A methionine set into a helix, with a threonine about a turn along and two arginines just beyond, gave this site its character: a greasy patch beside polar and charged groups. The target was an ATP-cone domain protein from Methanococcales, and the binder was a 94-residue miniprotein that laid its strands and a loop against the target's helices. Nothing here was measured: the structures were predicted, and every statement about binding was inferred from them.

Target sequence: MDEVLAKVYITKSDGSREKFDFEIIKESLRNAGADEELVEEVIKRIENRIHDEITTQELKMMITTVLRRLNRDVAQKYIMNHS

Starting binder: MLYLLKMEVWRFNKKDPPRMLLDILVIVTIEEAIEKAKEGVKNFKKAKEFIEEIDKTLEKAKDNGGAFLLLGDENIDENGEEYDLLAKIKVEKQ

Computed backbone of the complex, before any changes:
């Protein structure tokens, strides 16, 4: 039931970077009715906030919060899809 | 007739991860669920509006076997920093 995102280092100590897989998030947004402009804006607002040990629940609520500021109807559909 | 009420209230700002302020999971009548949901949003800025939405939406659970509501309130703290309060409310016939 509880799914915790694996610890993902966005920036390592040697300066290398590992991308979190945003394509899964983008597809979830599209399924909630987000157009590509909305998808890109949500990703832009969350990409710097994704840290190791973030839980799936915390990530969903972060996305929901950002979405609600941008498009209430999509936010409601998004959280209903993930409830 | 009993329903499972699941209600969460979350606080989110731009610099911190979301923080859960309220986590309710109980089996009650729909009338009790409505009252508990109203209590859970009483401190929101838009509490009056949200209480009306709770009445309207959760009452539909009598006919539909369930209902879901997402409520949000935009705030500014004492340091002038923006934060959101979100309430996720679900009732489900048992």
């Amino acid at each position: 039931m509880d799914e915790v995102l694996a610890k993902v280092y966005i920036t390592k100590s040697d300066g290398s970077r590992e991308k979190f897989d945003f394509e899964i998030i983008k597809e979830s947004l599209r399924n909630a009715g987000a157009d590509e402009e909305l998808v890109e804006e949500v990703i832009k607002r969350i990409e710097n906030r994704i840290h190791d040990e973030i839980t799936t629940q915390e990530l969903k609520m972060m996305i929901t919060t950002v979405l609600r500021r941008l498009n209430r109807d999509v936010a409601q559909k998004y959280i209903m899809n993930h409830s | 007739m009993l329903y499972l009420l699941k209600m969460e209230v979350w606080r989110f700002n731009k610099k911190d991860p979301p923080r859960m302020l309220l986590d309710i999971l109980v089996i009650v009548t729909i009338e009790e669920a409505i009252e508990k949901a109203k209590e859970g949003v009483k401190n929101f800025k838009k509490a009056k509006e949200f209480i009306e939405e709770i009445d309207k939406t959760l009452e539909k659970a009598k006919d539909n076997g369930g209902a879901f509501l997402l409520l949000g309130d935009e705030n500014i703290d004492e340091n002038g920093e923006e934060y959101d309060l979100l309430a996720k409310i679900k009732v489900e016939k048992q």

Each trial was made from, and compared with, the best design up to that point, called the reference. The starting binder was the first reference.

## Trial 1: position 10

The first substitution put arginine in place of Trp10, which sat on the binder's first strand against target Gln57 and Met61. The variant ranked lower and was set aside. It could not be placed reliably on the target, but a flexible, charged chain was probably a poor stand-in for a broad ring over methionine.

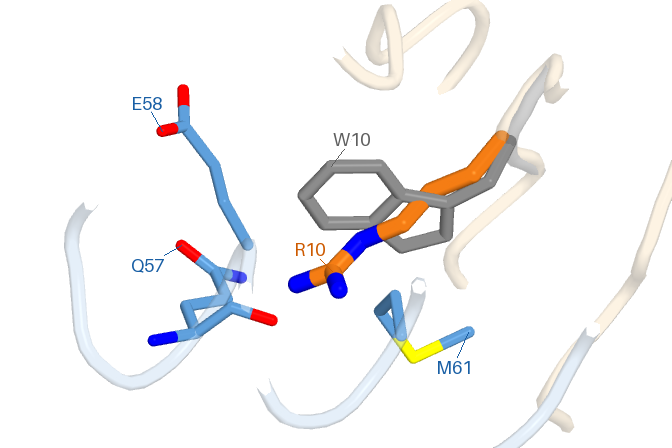
Arginine in place of Trp10, overlaid on the reference pose near target Gln57, Glu58 and Met61, with the old side chain gray, the new one orange and target residues blue. Only one of the repeated predictions is pictured each time, with dashes for its possible hydrogen bonds; some don't hold up in repeat predictions, and the text doesn't count them.

## Trial 2: position 84

Glutamine went in place of Asp84, a fourth-strand residue that touched target Thr65 and formed a salt bridge with target Arg69. This was computed to be unfavorable, so aspartate stayed. The variant's contacts were uncertain, though the likely cost was the charge, since a neutral amide cannot form a salt bridge.

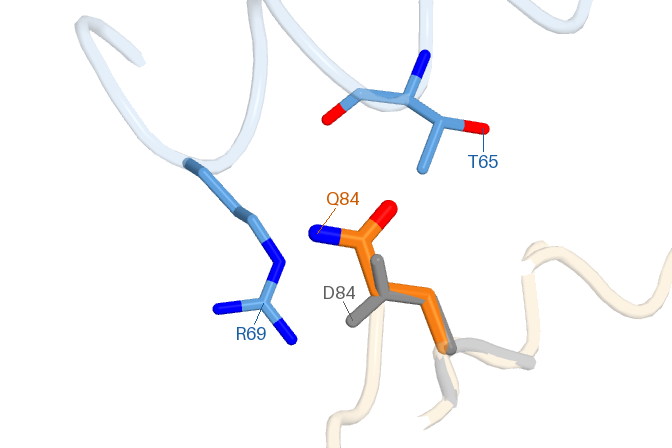
Glutamine in place of Asp84, overlaid on the reference pose beside target Thr65 and Arg69.

## Trial 3: position 68

On the third strand, tyrosine was tried in place of Phe68, whose ring rested on target Ile79 and Met80. The design was predicted to bind worse and was dropped. No dependable arrangement emerged; perhaps the added hydroxyl made the side chain too long or too polar for these nonpolar neighbors.

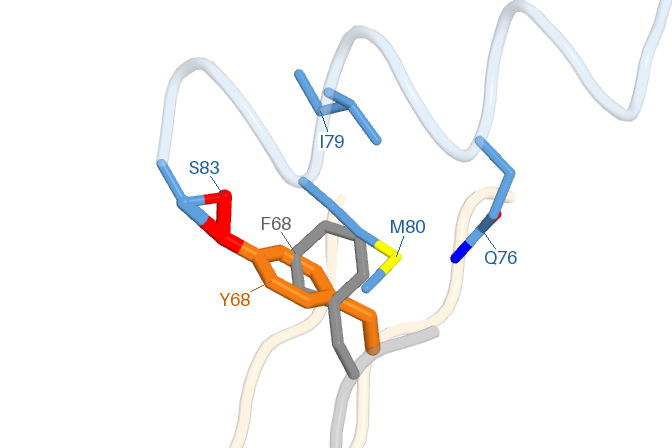
Tyrosine in place of Phe68, with target Gln76, Ile79, Met80 and Ser83.

## Trial 4: position 10

This trial put serine in place of Trp10, the binder's contact with target Gln57 and Met61. It ranked lower, and tryptophan was retained. The binding geometry was unresolved. With both a long and a short polar replacement falling short, the simplest reading was that this position needed tryptophan's large nonpolar surface.

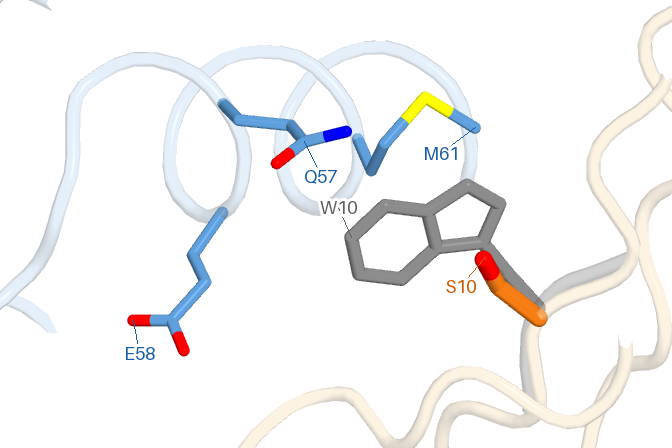
Serine in place of Trp10, overlaid on the reference pose near target Gln57, Glu58 and Met61.

## Trial 5: position 16

In the binder's loop, isoleucine went in place of Asp16, which made a backbone hydrogen bond with target Arg49. The substitution was computed to be unfavorable and was not kept. Its placement was doubtful. A branched, nonpolar residue may have altered the loop's shape, or the negative charge may have been useful near the arginine.

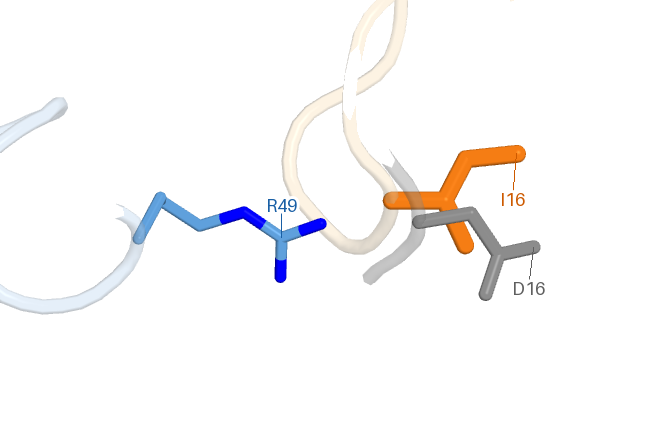
Isoleucine in place of Asp16, overlaid on the reference pose beside target Arg49.

## Trial 6: position 82

Glutamine was put in place of Glu82, a fourth-strand residue that only grazed target Arg69. Predicted binding was worse, leaving the reference unchanged. The new contacts could not be read with confidence. Because the two side chains are nearly the same shape, the result suggested an electrostatic attraction, which can act without close packing.

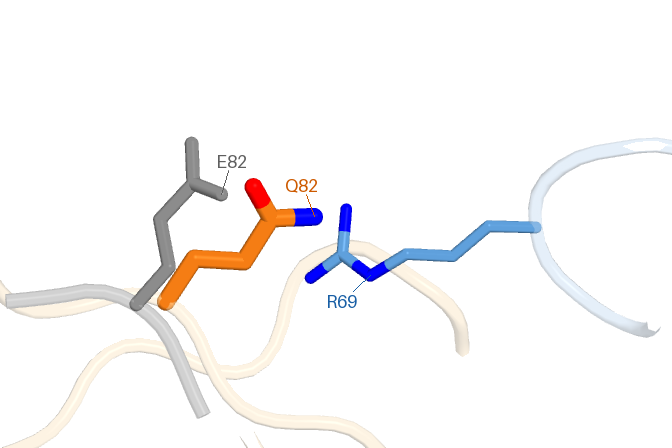
Glutamine in place of Glu82, overlaid on the reference pose beside target Arg69.

## Trial 7: position 18

Next came asparagine in place of Pro18, a loop residue nestled against target Glu58, Met61 and Met62. The variant ranked lower, and proline stayed. The complex was poorly defined. Proline both stiffens a loop and offers a nonpolar ring to methionines, and asparagine plausibly gave up both advantages.

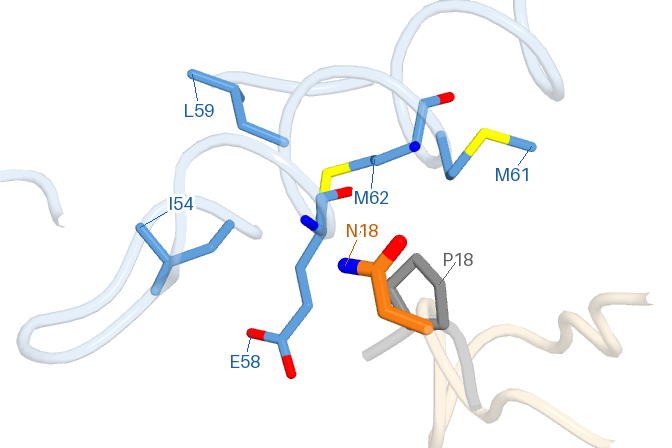
Asparagine in place of Pro18, overlaid on the reference pose near target Ile54, Glu58, Leu59, Met61 and Met62.

## Trial 8: position 70

Methionine went in place of Leu70, which reached from the third strand to target Thor64, Ala75 and Ile79. The exchange was computed to be unfavorable and was discarded. It yielded no trustworthy placement. Both residues are hydrophobic, so leucine's compact, branched shape may have fitted here better than a longer, more flexible chain.

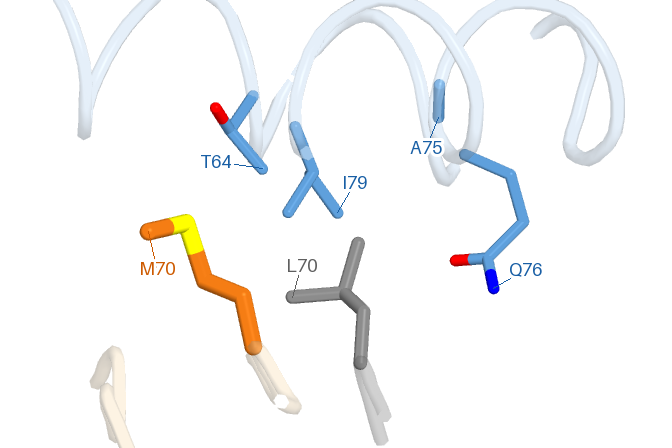
Methionine in place of Leu70, with target Thr64, Ala75, Gln76 and Ile79.

## Trial 9: position 86

On the fourth strand, phenylalanine was tried in place of Leu86, which lay against target Thr64 and Thr65. This design was predicted to bind worse, so leucine remained. How the variant would sit was unclear, but a rigid ring may have been too bulky for the gap between strand and helix.

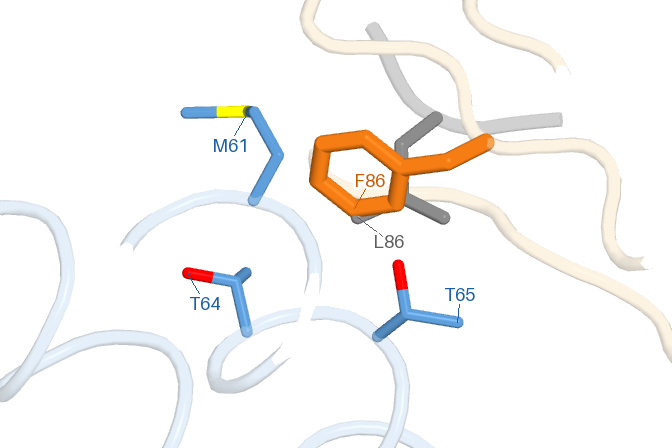
Phenylalanine in place of Leu86, with target Met61, Thr64 and Thr65.

## Trial 10: positions 12 and 13

Two substitutions came together: threonine in place of Phe12 on the first strand, and alanine in place of Asn13 in the loop. The phenylalanine had leaned on target Met62 and Thr65, while the asparagine just brushed target Arg49. The pair ranked higher and became the reference.

Binder Thr12 touched target Met61 and Thr65 and hydrogen-bonded to the latter, and binder Ala13 made a backbone hydrogen bond with target Arg49. Farther off, binder Lys88 gained a hydrogen bond to target Ser83. Giving the target's threonine a small polar partner was a plausible benefit, but neither substitution was tested alone, so the credit could not be divided.

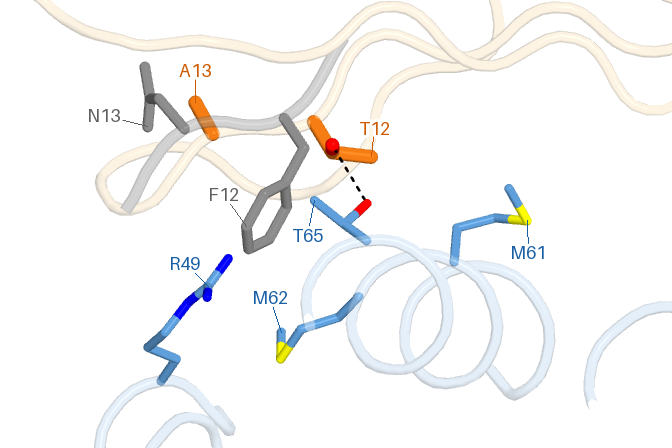
Threonine in place of Phe12 and alanine in place of Asn13, with target Arg49, Met61, Met62 and Thr65.

## Trial 11: position 71

Glycine went in place of Leu71, a third-strand residue with only a glancing contact to target Arg68. The variant ranked far lower and was set aside. It had no well-defined position on the target, and so slight a contact did not explain the loss. Glycine favors strands poorly and leaves a void, so the binder's own fold may have suffered.

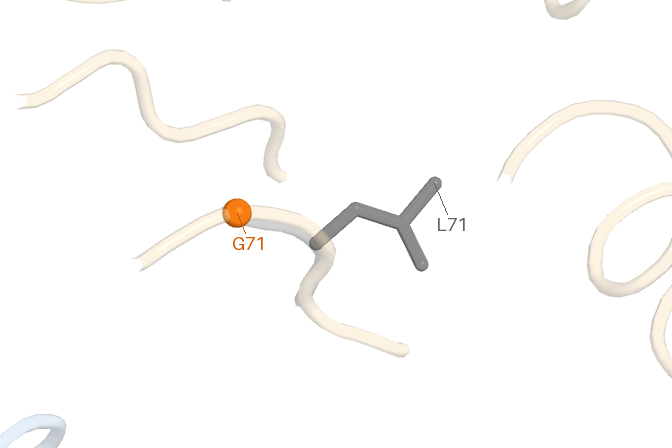
Glycine in place of Leu71, with no target residue near enough to be drawn.

## Trial 12: positions 13 and 68

This trial combined leucine in place of Ala13 with arginine in place of Phe68. In the reference, the alanine had its backbone hydrogen bond with target Arg49, and the phenylalanine contacted target Gln76, Ile79 and Met80. Binding was predicted to be far worse, and neither substitution was kept. The modelled complex was unreliable. A long, charged chain against a largely nonpolar patch was a reasonable suspect, although added bulk in the loop could also have contributed.

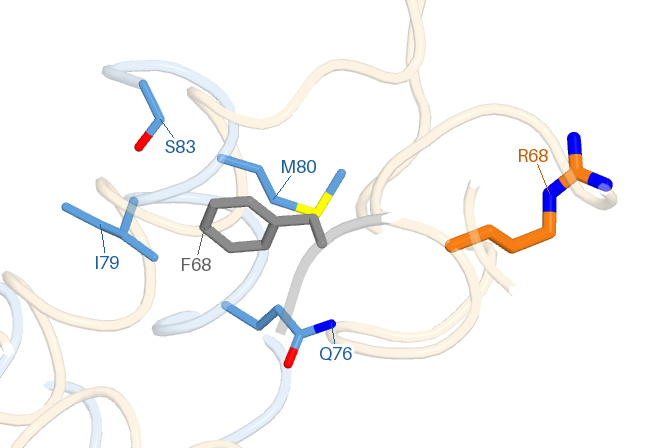
Arginine in place of Phe68, overlaid on the reference pose near target Gln76, Ile79, Met80 and Ser83.

## Trial 13: position 68

Valine was then put in place of Phe68, the ring lying against target Gln76, Ile79 and Met80. The substitution was computed to be favorable and was carried forward.

Binder Val68 still touched target Ile79 and Met80, and both it and binder Leu70 gained backbone hydrogen bonds with target Gln76. The bond from binder Lys88 to target Ser83 was lost. A smaller, strand-favoring side chain probably let the glutamine reach the binder's backbone while preserving nonpolar contact. That reading also fitted the lower ranks of the variants with tyrosine or arginine here, both large and more polar.

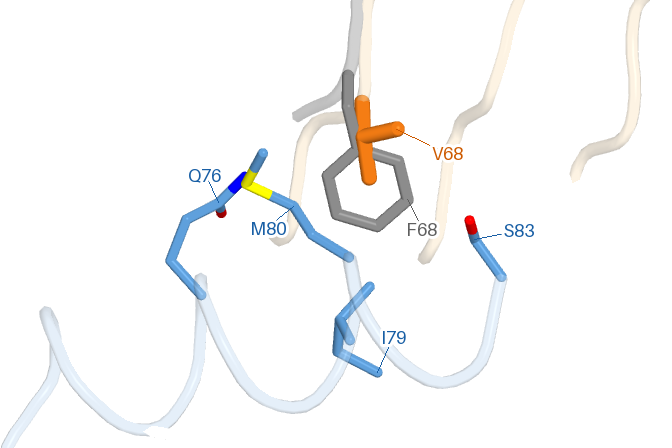
Valine in place of Phe68, with target Gln76, Ile79, Met80 and Ser83.

## Trial 14: positions 12 and 18

Glutamine in place of Thr12 was paired with asparagine in place of Pro18. The threonine had touched and hydrogen-bonded to target Thr65, and the proline had rested against target Glu58 and Met62. Together they were computed to be strongly unfavorable, and the reference stood. No new contacts could be assigned with confidence. The same proline substitution had ranked lower alone in trial 7 and probably contributed again; glutamine may also have been too long to reproduce threonine's bond, but its effect was not isolated.

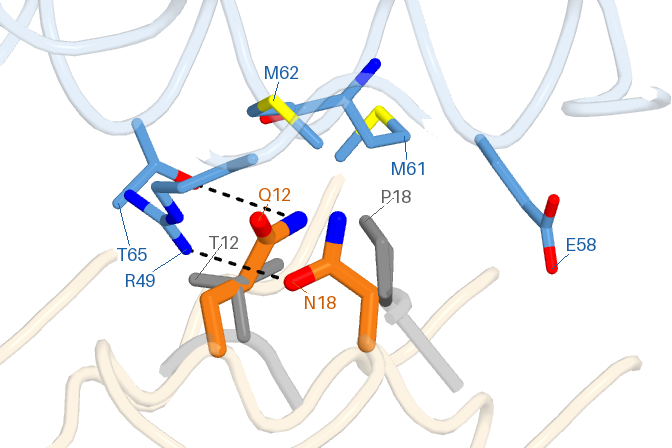
Glutamine in place of Thr12 and asparagine in place of Pro18, with target Arg49, Glu58, Met61, Met62 and Thr65.

## Trial 15: position 73

On the third strand, glutamate went in place of Asp73, which had no consistent contact with the target. The variant ranked higher and took over as the reference. Binder Glu73 only skimmed target Arg68, too little to account for the result. Its extra methylene may have brought the charge nearer the arginine, and glutamate is also generally better tolerated in strands.

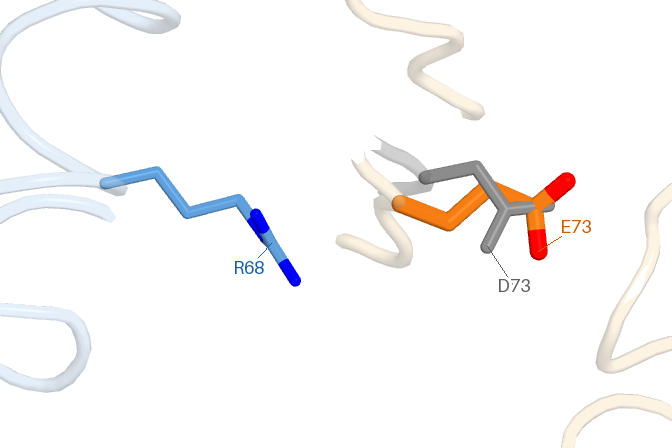
Glutamate in place of Asp73, with target Arg68.

## Trial 16: position 88

Valine was tried in place of Lys88, a fourth-strand residue that by then lay against target Met61. The design was predicted to bind better, and the substitution was kept. Binder Val88 met target Ile79, which binder Val68 no longer packed against, and binder Leu70 gained packing against target Gln76. A short, branched, nonpolar residue likely suited both the strand and the isoleucine better than a flexible, charged one.

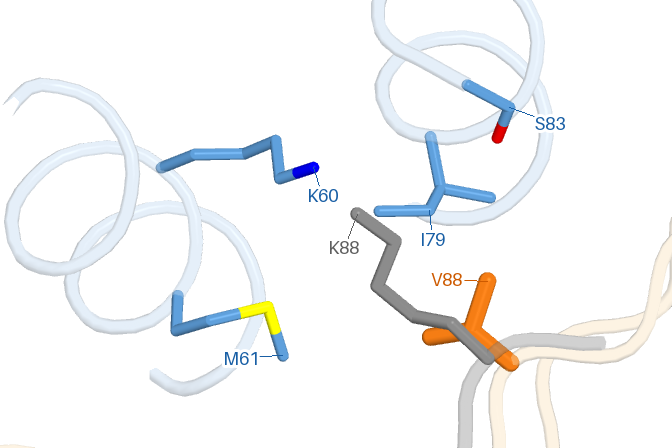
Valine in place of Lys88, with target Lys60, Met61, Ile79 and Ser83.

## The resulting design

The design from trial 16 was the best overall. It carried Thr12, Ala13, Val68, Glu73 and Val88, ranked far higher than the start, and had a confidently predicted interface.

Final binder: MLYLLKMEVWRTAKKDPPRMLLDILVIVTIEEAIEKAKEGVKNFKKAKEFIEEIDKTLEKAKDNGGAVLLLGEENIDENGEEYDLLAVIKVEKQ

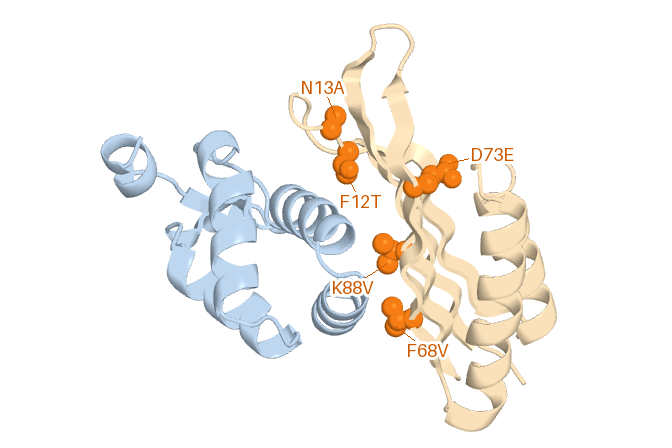
The whole final complex, with the target pale blue, the binder pale orange and side chains that differ from the start as orange spheres.

## What the predictions favored

Over the target's Met61, the predictions favored nonpolar cover from the binder: a broad ring at Trp10, a rigid one at Pro18, and a moderately sized chain at Leu86. Along the target helix bearing Gln76, Ile79 and Met80, they favored the binder's compact, branched Val68, Leu70 and Val88, with the backbone free to hydrogen-bond to the glutamine.

The target's polar groups were best met by matching partners. Binder Thr12, which arrived together with Ala13, hydrogen-bonded to target Thr65. Target Arg68 took a backbone hydrogen bond with binder Gly72 and a salt bridge with binder Glu74, next to the favored Glu73, while target Arg69 paired with binder Glu82 and Asp84.

The things to avoid in the binder, by these predictions, were removing the acids at 16, 82 or 84, putting polar residues at 10 or 18, using longer or bulkier side chains at 68, 70 or 86, and introducing glycine into the strand at 71.